Reshaping a nanobody against a Dabb family protein

The nanobody covers a largely helical patch on its target, a Dabb family protein from Microbacteriaceae, and reaches onto the neighbouring sheet. Every structure and outcome here comes from computation, with no assay behind it.

Target sequence: MTLRHVVAWKVAGDTEEERESLKEEFRDRLVALPSQIDVIRRFEVGLNDAGGADNFDVVLVSEFDDEDALHAYITHPVHQEVVAFVRANTVGRAGVDYTL

Starting nanobody: EVQLVESGGGLVQPGRSLTLSCAASGFSFSYYVMGWYRQAPGKQRELVAAIYRTSANSADSVKGRFTISRDNAKNSIYLQMNSLRPEDTALYYCAAIDPDTYEAYWGQGTQVTVSS

Numbering runs sequentially along each chain. In the binder's CDR2 loop, Ala50, Tyr52, Arg53, Ser55 and Asn57 cover the target between His71 and Pro77, while framework Leu47 rests on target Pro77 and Gln80. In CDR3, Asp100, Tyr102 and Ala104 together meet target Val83, Val86, Arg87 and Arg93. Each step makes substitutions in the incumbent, the best binder design so far.

1. Change: N57Q with A104G. Predicted effect on the binder's hold: looser. Asn57 hydrogen-bonds to the backbone of target Ala72, and Ala104 lies against target Arg87. The variant cannot be placed reliably, so its contacts are unknown and neither substitution can be singled out.

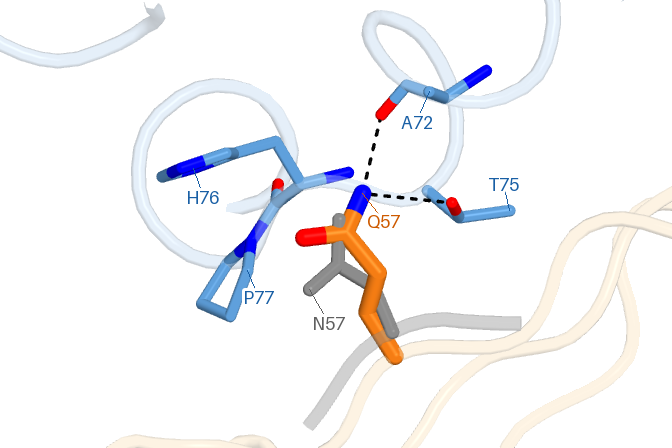
N57Q beside target Ala72, Thr75, His76 and Pro77, with the old side chain gray, the new orange and target residues blue. Throughout, dashed lines are the polar contacts of just the one model drawn; the discussion ignores those that don't recur across predictions.

2. With S55Y and E103Y on the binder, computed affinity falls far below the incumbent's. Ser55 fits against target His71 and Ala72, whereas Glu103 only grazes target Arg87. A bulky ring may crowd the serine's site, but no dependable pose emerges to confirm this.

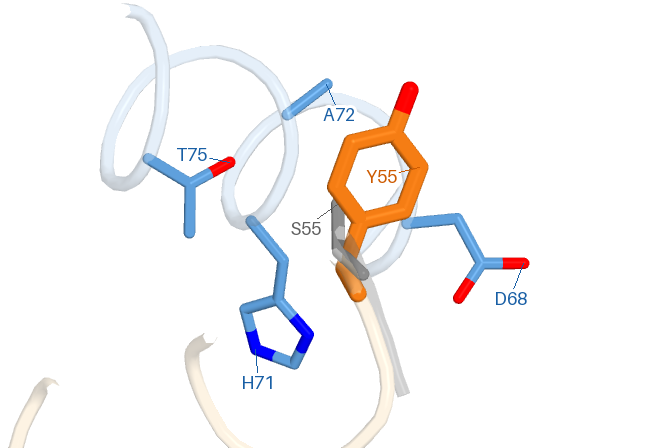
S55Y beside target Asp68, His71, Ala72 and Thr75.

3. Incorporating R53Y and P99R is predicted to boost affinity. Tyr53 keeps the arginine's packing against target His71. Where Pro99 scarcely reached the target, Arg99 lies against target Ile74 and forms a salt bridge with target Asp97, despite the like charge of target Arg93 nearby. Binder Asp100 gains a salt bridge to that arginine, and Ser55 gains hydrogen bonds to target His71 and Thr75. The new charge pairing plausibly helps, though neither substitution is tested alone. Both carry forward.

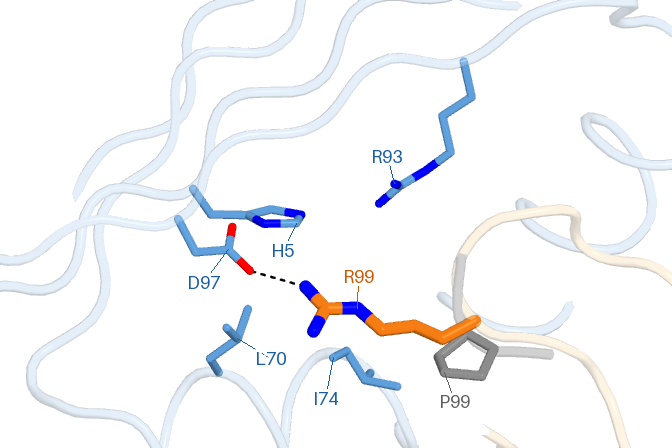
P99R beside target His5, Leu70, Ile74, Arg93 and Asp97.

4. Versus the incumbent, the I51T, A56N variant is expected to be the weaker binder. Both original residues brush target Thr75, and neither replacement keeps a lasting contact. The binder shifts, parting Leu47 from target Pro77 and Gln80, and Tyr52 from target Ile74. The substituted positions may therefore support the shape of CDR2.

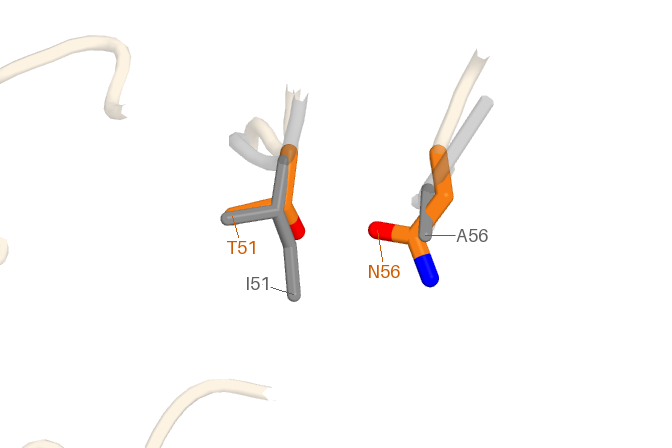
I51T and A56N, with the old binder laid onto the new pose.

5. The change to Y52N and R99Y leaves the modelled hold much looser. It removes both the ring lying on target His71 and Ile74 and the charge paired with target Asp97. Either loss could matter, and the variant's placement is too uncertain to describe new contacts.

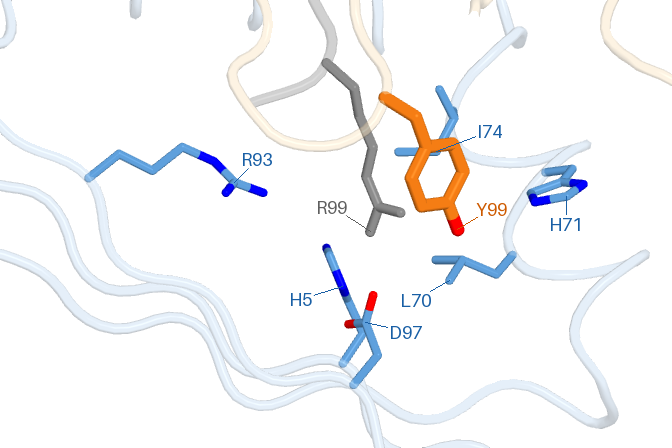
R99Y among target residues including Ile74, Arg93 and Asp97.

6. With T54D on the binder, predicted affinity rises above the incumbent's. Neither threonine nor aspartate touches the target consistently, so contacts do not explain the gain. An effect on loop shape or overall charge is possible. Asp54 is kept.

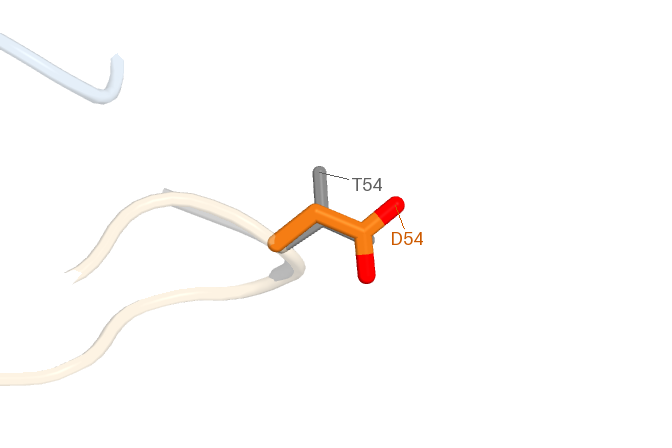
T54D, with no target residue close enough to draw.

7. Incorporating N57R and D100E is expected to reduce affinity. Arg57 still hydrogen-bonds to target Thr75 but lacks the asparagine's bond to the target Ala72 backbone. Glu100 keeps a backbone hydrogen bond with target Arg93 but loses the salt bridge, and the binder shifts. The longer side chains may overshoot their partners, even where charge is preserved.

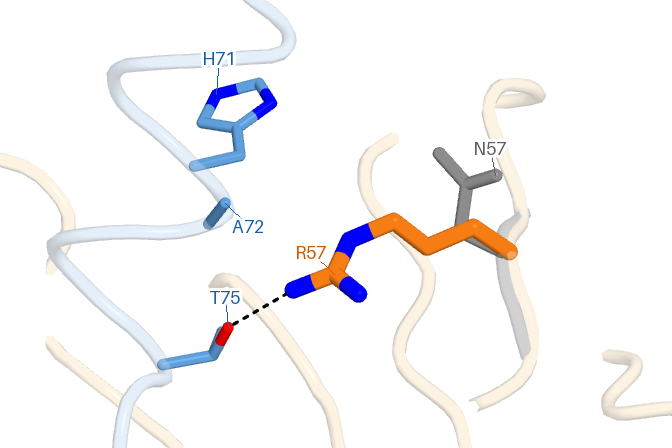
N57R beside target His71, Ala72 and Thr75, with the old binder laid onto the new pose.

8. Against the incumbent, V33T is predicted to be the weaker binder. Valine and threonine at this CDR1 position both just skim target Ile74 and Gln80. Swapping a methyl for a hydroxyl may make burial less favorable, but the contacts show no cause.

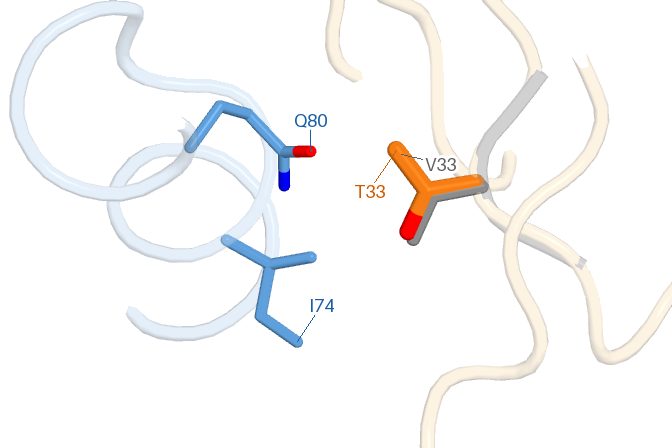
V33T beside target Ile74 and Gln80.

9. Change: N57Q alone. Computed effect on the hold: looser. Asn57 hydrogen-bonds to target Ala72 and Thr75 and rests against Pro77, whereas Gln57 bonds to the backbone of target Asp68. The binder slides, pulling Ala50 off target Thr75 and Tyr52 off target Ile74. Both side chains end in an amide, so the extra methylene seems enough to spoil the fit.

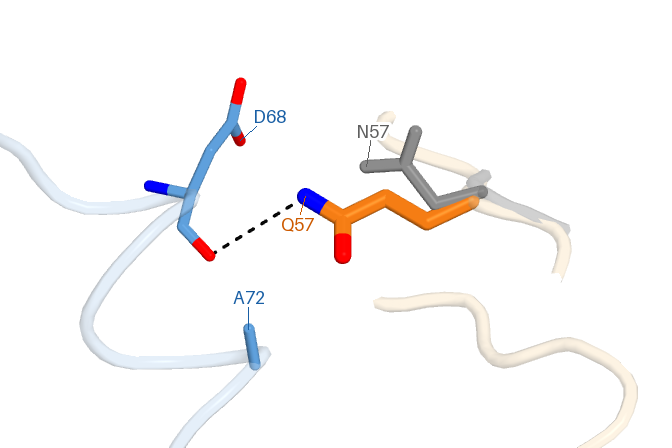
N57Q beside target Asp68 and Ala72, with the old binder laid onto the new pose.

10. With Y52L and N57D on the binder, modelled affinity drops sharply. Leu52 reaches target His71 but no longer Ile74, Asp57 has no stable partner, and the binder sits differently. Aspartate's side chain cannot donate hydrogen bonds as asparagine's does, which may compound the loss of the ring.

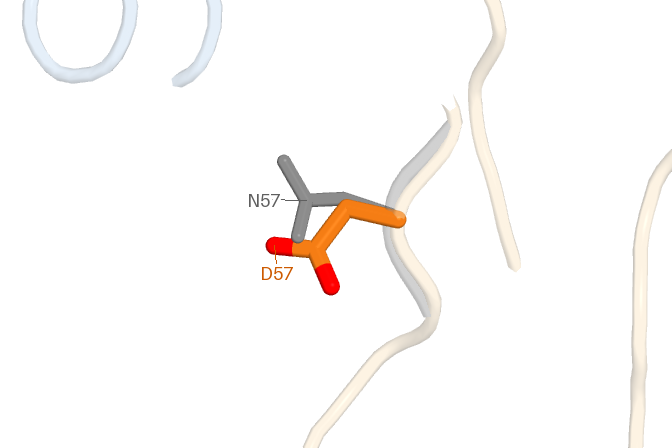
N57D, with the old binder laid onto the new pose.

11. Incorporating Y53N and R99W is predicted to reduce affinity greatly. Asn53 still meets target His71. Trp99 lies against target Ile74 and His79 but cannot form the salt bridge to Asp97. Binder Asp100 also loses its bridge to target Arg93, and Ser55 its bond to target Thr75. Aromatic packing appears a poor replacement for charge pairing, although Asn53 may share the cost.

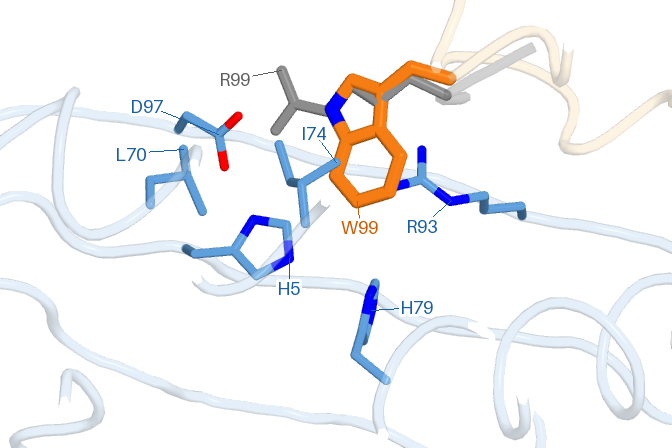
R99W among target residues including Ile74, His79 and Asp97.

12. Versus the incumbent, the Y31D, D98N variant is expected to be the stronger binder. Neither position holds a steady contact before or after, so the interface offers no direct explanation and the credit cannot be divided. Both substitutions join the incumbent.

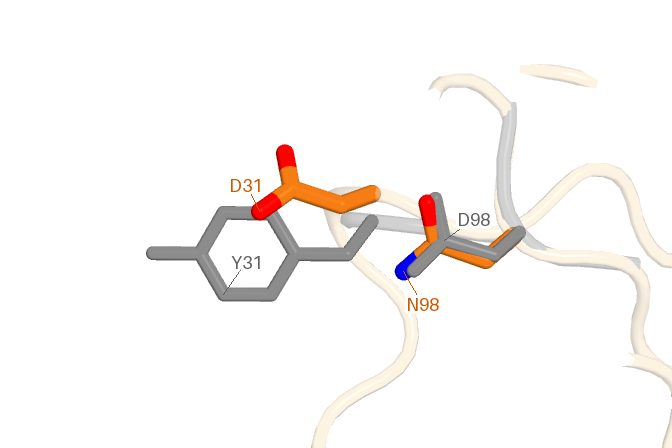
Y31D and D98N, with no target residue close enough to draw.

13. The change to Y52F and N57Q makes the predicted hold far looser. Phe52 retains target His71 but loses Ile74, Gln57 again turns to target Asp68, and the binder adopts another pose. The drop exceeds that for N57Q alone, hinting that the tyrosine hydroxyl matters, though the incumbent has changed in between.

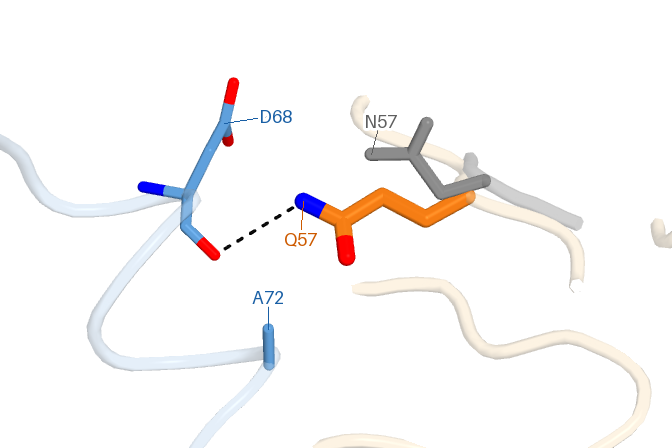
N57Q near target Asp68 and Ala72, with the old binder laid onto the new pose.

14. With A50H and D100P on the binder, computed affinity decreases steeply. Histidine may not fit where little Ala50 meets target Thr75, while proline removes the charge paired with target Arg93 and constrains the backbone. With no trustworthy pose, both explanations remain conjecture.

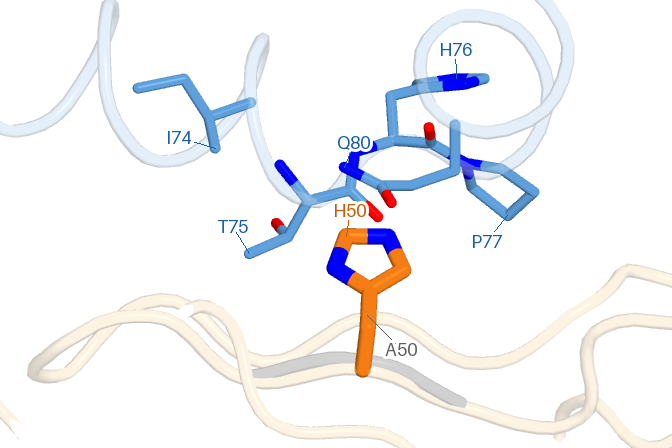
A50H near target Ile74, Thr75 and Gln80, with the variant laid onto the earlier pose.

15. Incorporating S55T is predicted to leave affinity about the same. Ser55 hydrogen-bonds to target Thr75 and the backbone of His71 and Ala72, while Thr55 simply nestles against the latter pair. Added packing may offset the lost bonds. The incumbent keeps serine.

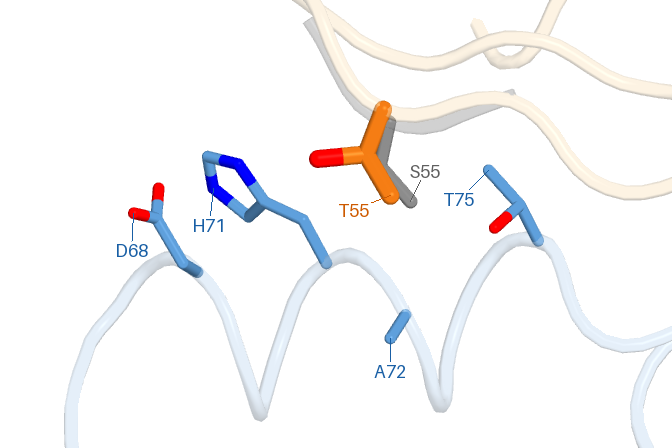
S55T beside target Asp68, His71, Ala72 and Thr75.

16. Against the incumbent, the N57Q, Y102E variant is modelled as a roughly equal binder. Gln57 gives up the asparagine's hydrogen bonds, and the pose shifts. Tyr102 covers target Val83, Val86 and Arg87 and bonds to Trp9 and Arg93. Glu102 instead hydrogen-bonds to target His5, His79 and Gln80 and forms a salt bridge with Arg93. Since N57Q alone was unfavorable, the glutamate may be compensating. Neither substitution is kept.

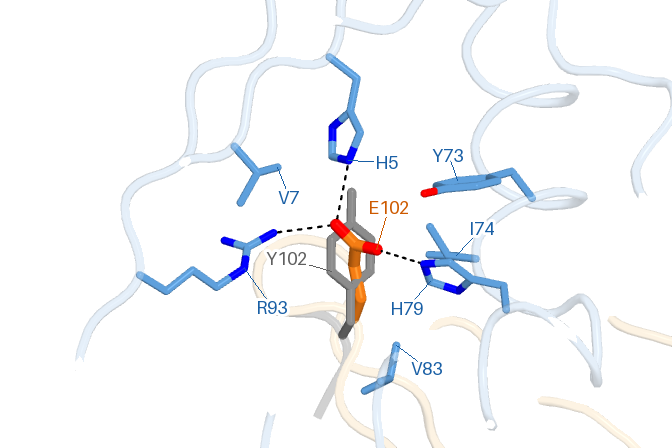
Y102E near target His5, His79, Val83 and Arg93, with the old binder laid onto the new pose.

17. Change: Y52R with A56V. Expected effect on the hold: much looser. In a different pose, Arg52 keeps target His71 and gains a salt bridge to Glu67 but loses Ile74. Val56 lacks the alanine's faint touch on target Thr75. The new charge pair apparently cannot repay what is lost.

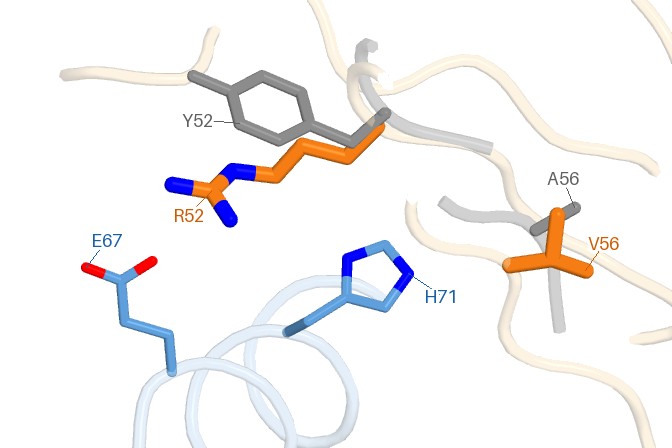
Y52R and A56V with target Glu67 and His71, the old binder laid onto the new pose.

18. With A50Q and Y53E on the binder, predicted affinity is far below the incumbent's. Ala50 and Tyr53 rest against target Thr75 and His71 respectively. Crowding at the first site or loss of the ring at the second could be responsible, but the variant yields no reliable placement.

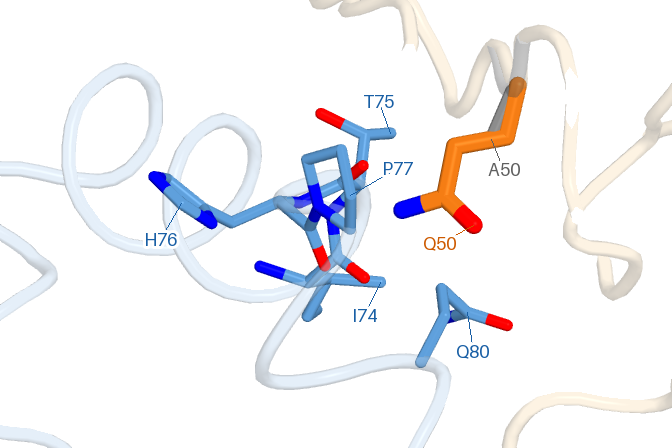
A50Q near target Ile74, Thr75 and Gln80, with the variant laid onto the earlier pose.

The best design overall comes from step 12 and carries Y31D, R53Y, T54D, D98N and P99R. It is predicted to bind far better than the start, with moderate confidence in its interface.

Final nanobody: EVQLVESGGGLVQPGRSLTLSCAASGFSFSDYVMGWYRQAPGKQRELVAAIYYDSANSADSVKGRFTISRDNAKNSIYLQMNSLRPEDTALYYCAAINRDTYEAYWGQGTQVTVSS

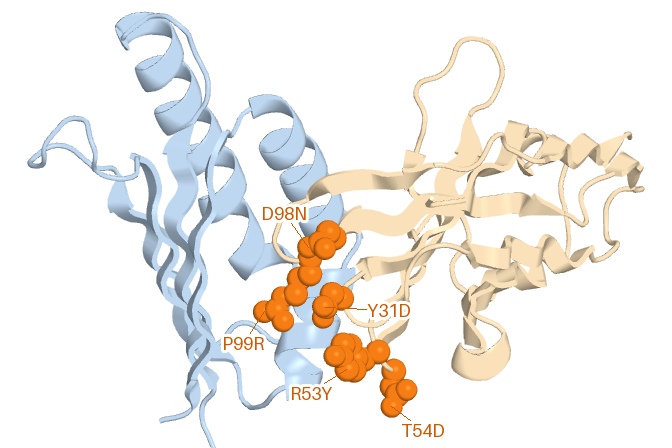
The final complex, with the target pale blue, the binder pale orange and side chains that differ from the start as orange spheres.

The predictions favor a closely fitted CDR2 over target His71 to Pro77. On the binder, that means a small Ala50, a Tyr52 spanning target His71 and Ile74, Tyr53 alongside, serine or threonine at 55, and the short amide of Asn57. Framework Leu47 extends the packing to target Gln80.

In CDR3 they favor complementary charges, with Arg99 facing target Asp97 and Asp100 facing target Arg93. Tyr102 covers the target's valines, although glutamate may offer an alternative fit. Away from direct contact, the binder benefits from Asp54 and from Asp31 together with Asn98, for reasons that remain unclear.

The substitutions most clearly to avoid are N57Q and V33T, each unfavorable alone. Paired substitutions also argue, less directly, against enlarging Ala50, placing a ring at binder position 55, replacing Tyr52, or trading Arg99 for an aromatic side chain.